A binder for this site on bacterial riboflavin kinase has to satisfy two kinds of chemistry at once. A tryptophan and a leucine offer a greasy surface to cover, while close by lie charged side chains and backbone groups that need polar partners if they are to give up their water.

Our starting point is a 79-residue helical minibinder. All structures and binding outcomes here are computed, with no experiment behind them.

The target sequence: MSELLTGKVQAGFGKASHWLNLFNVAYSEKLGISVFPGSLNIALDQVFDWFDARYEAHRIWFGREEYCGERDILLLPCELVSLDHRRAFLWTPTTAARDRRDPWVVEVVSDVNLRDQFGLQDGDVVEIRVSTSGIQR

The starting binder: GLSASNEAELAALSPEERRSFDAMYGKAVSRVLRRRRAAAAASGDPMTDAELDEIDPEDVLSDEEFQALMEEYRREQRQ

Modelled complex:
């Protein structure tokens, strides 16, 4: 099951980019891809709640002690439908998700420089499919 | 940011060497940040998550600390 999100490319690299460079081996092992050390900011057309019950089984918790870092990270697997169905992950510090900081903006991590690979410009529309599970009765 | 000298040392590493060095570099950065966070908390002005989110890892180590780390990396390579 999945949910379709729509948003627009936002200016600049995301906050994750420098840390993805330094902890690249740990991120790549955790996510099962060769992580590109950069993230893409997408301004969604709706509020995104990282703790929606539909995402629970799909949340990836990456604690600071797992990679000897400073922040606990939360990720969600996704597919960039409008970008050739590229496998990707949504990324946030867990505290930012709990505090609902910038709930319309998500950062996207992939195995390529998405801007260069797909010729993205600020304001370009991106469709993101996030894995979900139904609530059983 | 890194000095031009330190940037040149990074550029001289092969991709495999760079991955190995970056593992040491990330741990060193985290250690310095933990000390800063502990010191800030002890002085009654703990660092916020927003402040941590804005830190550029290239600004954390001094040039001397970076050089010492590179020397440690090279020592380990000789073994």
């Amino acid at each position: 099951m999945s949910e379709l999100l729509t948003g627009k490319v936002q200016a600049g690299f995301g906050k994750a980019s420098h840390w993805l460079n330094l902890f690249n081996v740990a991120y790549s092992e955790k996510l099962g891809i060769s992580v590109f050390p950069g993230s893409l900011n997408i301004a969604l057309d709706q509020v995104f709640d990282w703790f929606d019950a539909r995402y629970e089984a799909h949340r990836i918790w990456f604690g600071r002690e797992e990679y000897c870092g400073e922040r606990d990270i939360l990720l969600l697997p996704c597919e960039l439908v409008s970008l050739d169905h590229r496998r990707a992950f949504l990324w946030t510090p867990t505290t930012a998700a709990r505090d609902r900081r910038d709930p319309w903006v998500v950062e996207v991590v992939s195995d390529v420089n998405l801007r260069d690979q797909f010729g993205l410009q600020d304001g370009d529309v991106v469709e993101i499919r996030v894995s979900t599970s139904g609530i059983q009765r | 940011g890194l000095s031009a000298s330190n940037e040149a040392e990074l550029a001289a590493l092969s991709p495999e060497e760079r991955r190995s060095f970056d593992a040491m570099y990330g741990k060193a950065v985290s250690r310095v940040l933990r000390r800063r966070r502990a010191a800030a908390a002890a002085s009654g002005d703990p660092m916020t998550d927003a402040e941590l989110d804005e830190i550029d890892p290239e600004d954390v180590l001094s040039d001397e600390e970076f050089q010492a780390l590179m020397e440690e990396y090279r020592r380990e390579q000789r073994q």

The binder's second helix lays Tyr25 against the target's Leu22, and Val29 and Leu33 against its Trp19. Further along, binder Arg34 and Arg37 pair with target Glu70. The third helix brings Asp53 to the target's Arg71 and Arg101, and the following loop settles Pro57 among the target's His18, Trp19 and Leu22. Each trial modifies the best design so far, called the reference, and is judged against it.

Trial 1 pairs D49E in the third helix with E58M in the loop, and the thing to know is that they strengthen the predicted interaction. Binder Asp49 sat near a like charge, target Asp99. The longer glutamate escapes it, keeps the hydrogen bond to target Thr95 and reaches target Arg71 for a salt bridge. Binder Met58 also rests on target His18, where the old glutamate had no lasting partner. Either change could account for the gain, and both enter the reference.

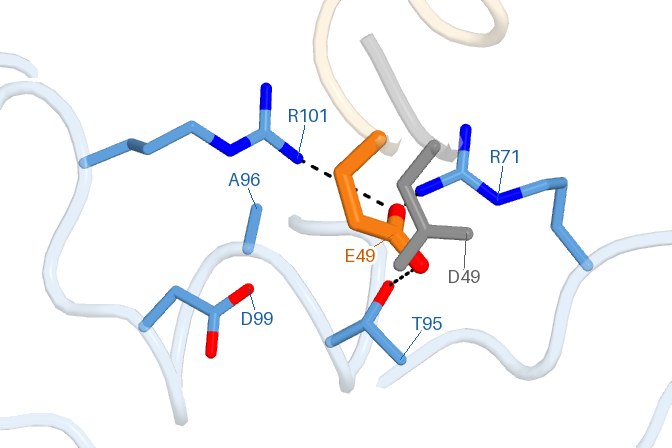
D49E near target Arg71, Thr95 and Asp99, with the old side chain in gray, the new one in orange and target residues in blue. Here and below, any dashes link polar atoms that lie close in one sampled model; the text counts only contacts that most of the models share.

With R18Q and M58Q introduced in trial 2, predicted affinity falls. Binder Arg18 only grazed target Asn21, and glutamine lets go of it. In the loop, Gln58 still lies against target His18. A polar amide may cover that ring less well than methionine, but the contacts hardly explain the loss. The reference stays.

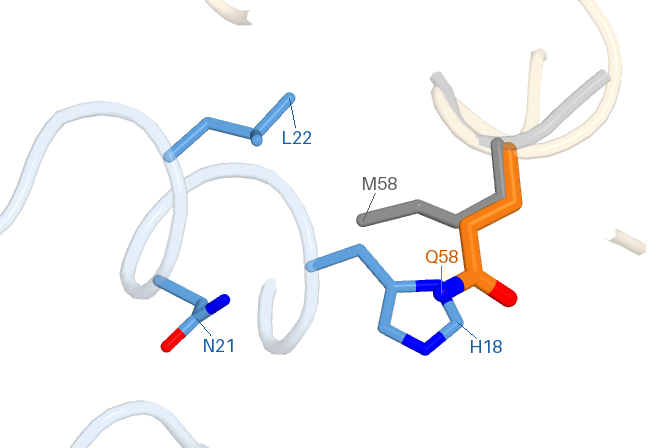
M58Q beside target His18, Asn21 and Leu22.

With Y25R and E54A, in trial 3, modelled binding weakens. These substitutions remove the aromatic ring lying on target Leu22 and the third helix's salt bridge to target Lys15. The variant cannot be placed reliably on the target, so which loss matters is unclear. Neither substitution is kept.

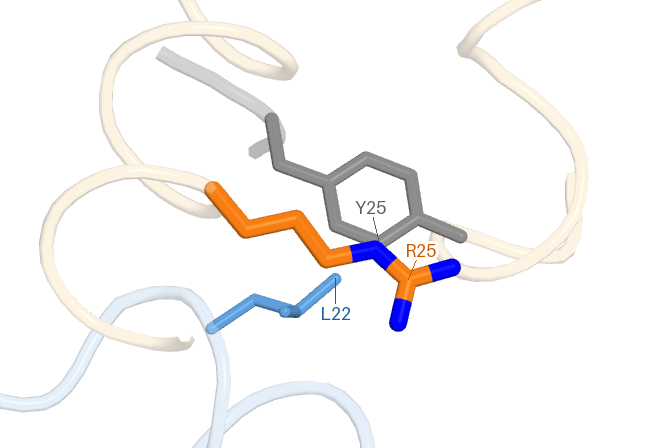
Y25R next to target Leu22.

Once D22W and M58W are in place for trial 4, the binder is expected to hold the target far more loosely. Binder Asp22, in the second helix, hydrogen-bonded to target Asn21 and leaned on target Leu22, while Met58 covered target His18. Tryptophans may be too bulky here, though there is no trustworthy complex to inspect. Both are discarded.

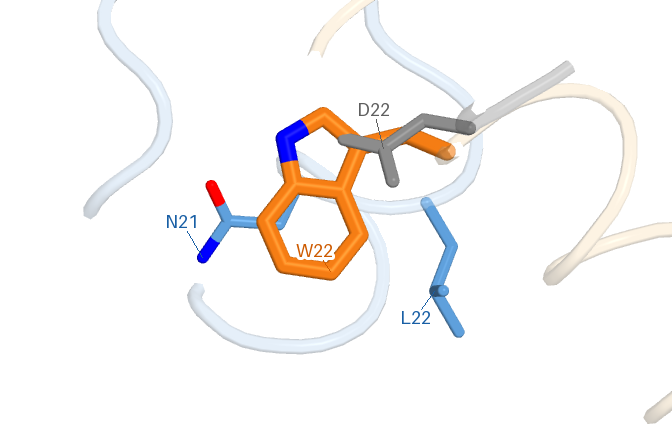
D22W alongside target Asn21 and Leu22.

The thing to know about trial 5, E54F with I55A, is that it greatly weakens the computed interaction. Phenylalanine cannot keep the salt bridge to target Lys15, and alanine shrinks a loop residue that brushed target Trp19. Perhaps the isoleucine helps shape the loop, but no dependable bound structure emerges, and the pair is dropped.

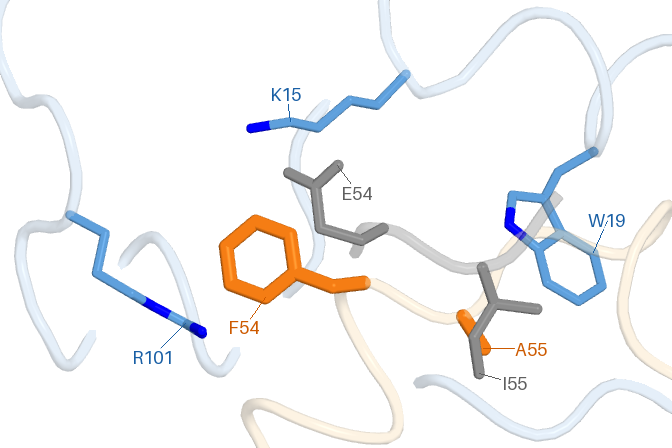
E54F and I55A with target Lys15, Trp19 and Arg101.

With K27M and D53E introduced in trial 6, predicted affinity falls steeply. In the reference, which stands, binder Lys27 rests on target Cys68 and binder Asp53 pairs with the target's Arg71 and Arg101. The variant's placement is uncertain. Glutamate preserves the charge, so its extra length could be the trouble, but so could the methionine.

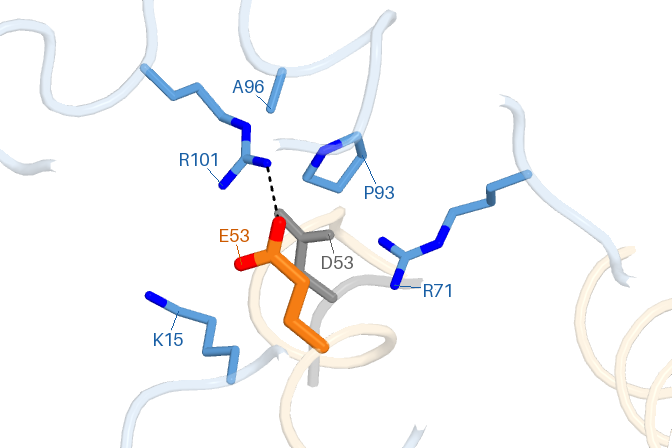
D53E among target Lys15, Arg71, Pro93 and Arg101.

With R34E and E54K, in trial 7, modelled binding weakens sharply. Each substitution reverses the binder's half of a salt bridge, one to target Glu70 and the other to target Lys15. Repulsion is a natural explanation, although no convincing complex is available to confirm it. The reference is unchanged.

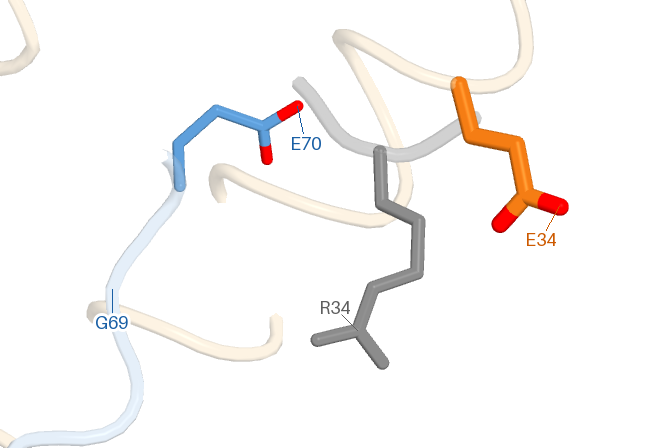
R34E beside target Gly69 and Glu70.

Once trial 8 puts D22G and A23E into the second helix, the binder is predicted to bind more loosely. Glycine gives up the hydrogen bond to target Asn21 and most of the contact with target Leu22, while the glutamate merely skims the target's Leu22 and Val25. Binder Ser30 also slips off target Gly69. Glycine may loosen the helix as well, and neither change is retained.

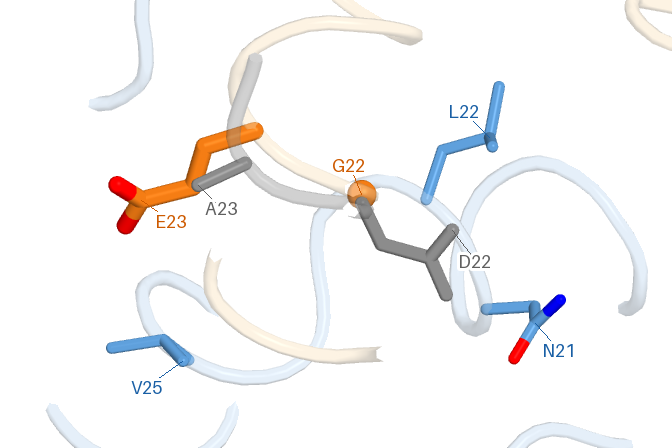
D22G and A23E near target Asn21, Leu22 and Val25.

What to know about A4P and A50R, in trial 9, is that they weaken the predicted interaction. Binder position 4 makes no lasting target contact either way, and position 50 stays at the fringe of target Arg101. Binder Val29 even gains contact with target Leu22, so the contacts do not explain the result. Proline may disturb the first helix, or the arginines may repel. The reference stays.

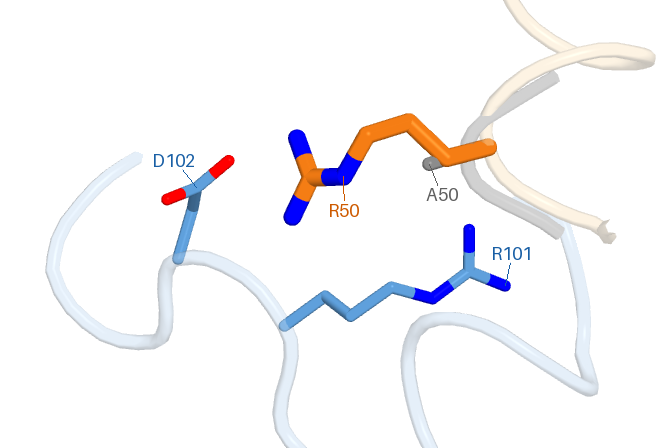
A50R near target Arg101 and Asp102.

With R19K and D22N introduced in trial 10, computed affinity rises. Binder Asn22 still rests on target Leu22, and its hydrogen bond now goes to the backbone of target Asn21. Unlike aspartate, asparagine can donate to a backbone carbonyl, which may be the advantage. Binder Lys19 loses the arginine's contact with target Val25 in this model, but the effects cannot be separated. Both carry forward.

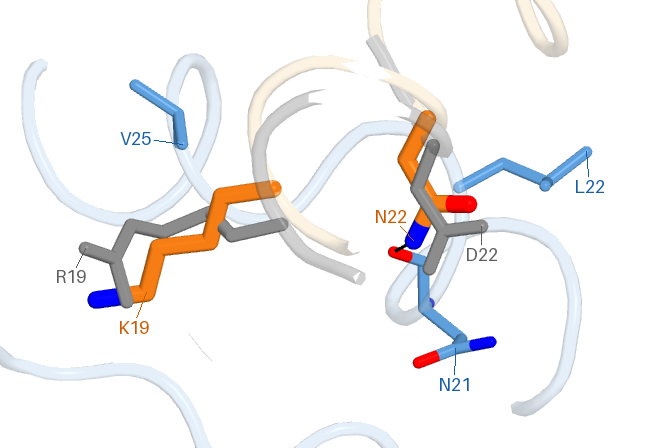
D22N and R19K with target Asn21, Leu22 and Val25.

With G26N and L33Y, in trial 11, predicted binding becomes much weaker. Binder Gly26 lies just within reach of the target's Leu22, Phe23 and Cys68, and binder Leu33 sits on target Trp19. Enlarging both may stop the second helix from seating closely. The variant finds no reliable fit and is set aside.

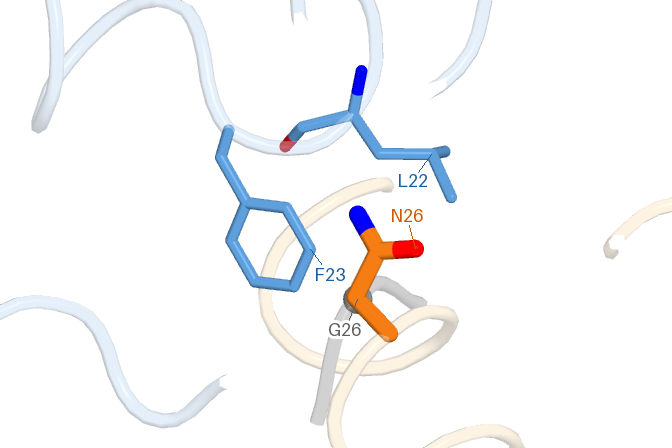
G26N, laid onto the earlier design's pose, beside target Leu22 and Phe23.

Once D53E and P57S are made in trial 12, the binder is expected to bind far more loosely. The first lengthens the acid that meets the target's Arg71, Arg101 and Pro93. The second removes the ring nestled against its His18, Trp19 and Leu22. With no credible bound arrangement, this trial cannot divide the blame, and the reference stands.

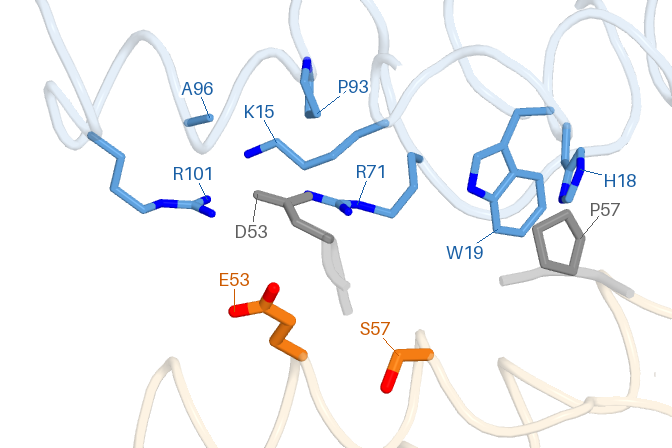
D53E and P57S, laid onto the earlier design's pose, with target His18, Trp19, Arg71 and Arg101.

The thing to know about S30T, alone in trial 13, is that it strengthens the modelled interaction. Threonine keeps serine's hydrogen bond to the backbone of target Cys68, and its packing extends from target Gly69 to the neighbouring Cys68 and Glu70. Elsewhere, binder Arg34 gains a hydrogen bond to the target's Gly69 backbone, the backbone of binder Ile55 bonds to target Trp19, and binder Val29 meets target Leu22. The added methyl group seems to fill a small gap and settle the second helix against the target's loop. Thr30 joins the reference.

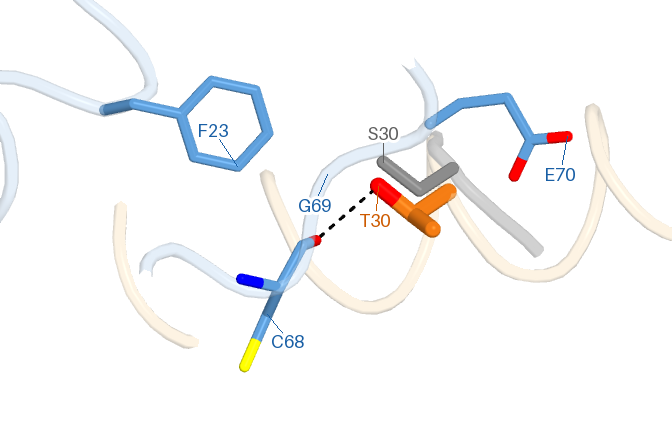
S30T with target Phe23, Cys68, Gly69 and Glu70.

With R74L introduced in trial 14, predicted affinity holds about steady. This fourth-helix position engages the target with neither side chain. In the binder's loop, Ile55 trades its hydrogen bond to target Trp19 for packing and Met58 leaves target His18, with little apparent net effect. The reference keeps Arg74.

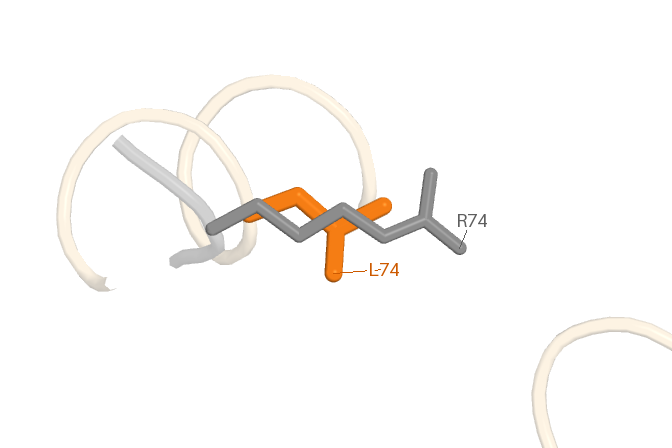
R74L, with no target residue close enough to draw.

With P57S by itself, in trial 15, computed binding weakens drastically, and the binder has no well-defined place on the target. Proline both stiffens a loop and offers a nonpolar ring, here to the target's His18, Trp19 and Leu22. Serine probably fails at both jobs and is rejected. This substitution could explain trial 12 unaided, leaving the effect of D53E unresolved.

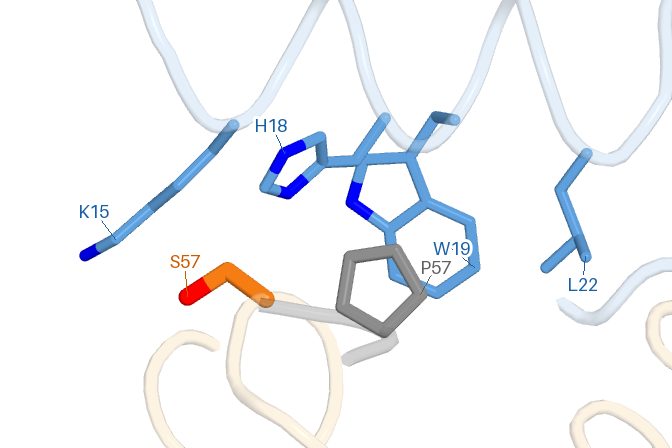
P57S, laid onto the earlier design's pose, near target His18, Trp19 and Leu22.

Once trial 16 brings in K19E and P57F, the binder's predicted grip is far looser. Binder Lys19, which touches target Val25 in the current reference, has its charge reversed, and the loop proline gives way to a large aromatic. No reliable complex results, and neither is kept. Greasiness alone may not replace proline's shape, though the glutamate could contribute too.

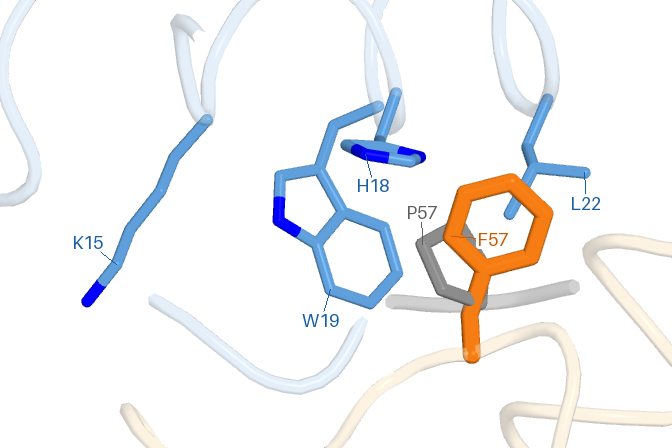
P57F beside target Lys15, His18, Trp19 and Leu22.

The point about N22V, in trial 17, is that it weakens the predicted interaction. Valine still lies on target Leu22 but cannot hydrogen-bond to the backbone of target Asn21, and the bond from binder Ile55 to target Trp19 disappears too. Packing alone appears insufficient here, so the asparagine stays.

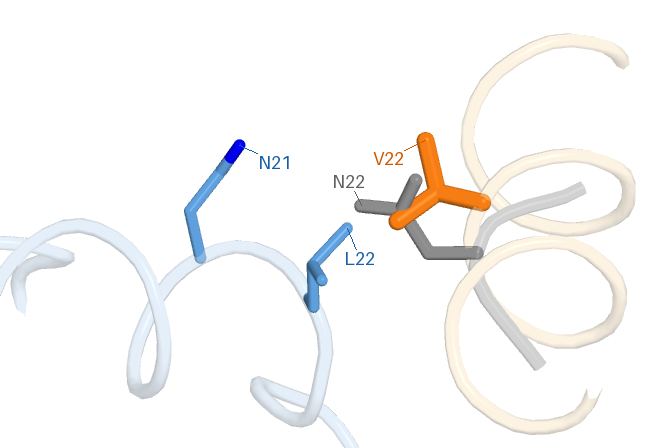
N22V next to target Asn21 and Leu22.

With R37V and E54Y introduced in trial 18, modelled affinity falls. Valine relieves a like-charge encounter with target Arg64 but sacrifices the salt bridge and close packing with target Glu70. The tyrosine loses the salt bridge and backbone hydrogen bond to target Lys15. New packing, including binder Leu33 on target Glu70 and binder Leu52 on target Arg71, apparently fails to compensate. Both substitutions are dropped.

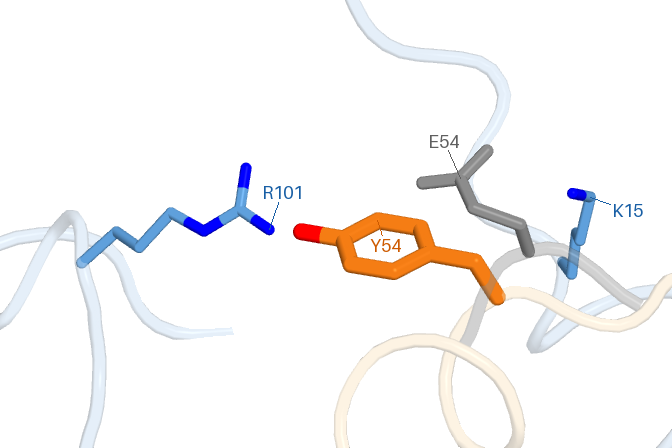
E54Y near target Lys15 and Arg101.

With M24K and E54M, in trial 19, predicted binding improves. The contacts do not say why: binder position 24 has no stable target partner before or after, and Met54 only grazes target Lys15, giving up the glutamate's salt bridge and backbone hydrogen bond. Lysine may suit a water-facing spot on the second helix, but that is conjecture. Both substitutions are kept.

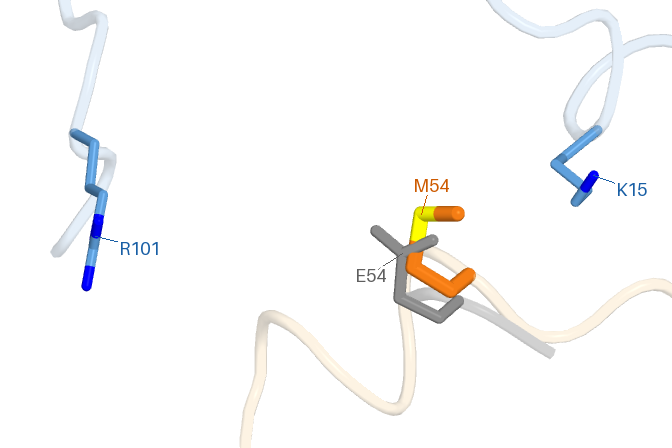
E54M near target Lys15 and Arg101.

That design is the best of the run. It carries R19K, D22N, M24K, S30T, D49E, E54M and E58M, and is predicted to bind far better than the start, with a confidently modelled interface.

The final binder: GLSASNEAELAALSPEERKSFNAKYGKAVTRVLRRRRAAAAASGDPMTEAELDMIDPMDVLSDEEFQALMEEYRREQRQ

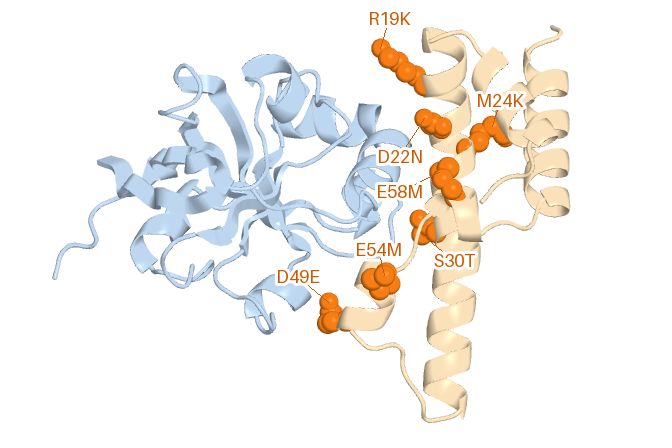
The whole final complex, with the target in pale blue, the binder in pale orange and side chains that differ from the start as orange spheres.

So what does this target want? The predictions favor nonpolar cover for its Trp19 and Leu22, supplied by the binder's Tyr25, Val29, Leu33, Ile55 and Pro57, with Met58 on the adjacent target His18. They also favor compact side chains that pack while hydrogen-bonding to the target's backbone: asparagine at binder position 22 and threonine at 30. Those two and Pro57 have the clearest support, because each was tested by a lone substitution.

Around this core, the models favor complementary charges, with binder Arg34 and Arg37 facing target Glu70, and binder Glu49 and Asp53 facing target Arg71, though that evidence comes from paired substitutions. Not every salt bridge is needed, since the best design does without the one from binder position 54 to target Lys15.

The predictions argue against replacing the binder's loop proline or stripping the hydrogen bond from its position 22. More tentatively, they disfavor added bulk at binder positions 22, 26, 33 and 58, and removing or reversing the charges that meet target Glu70.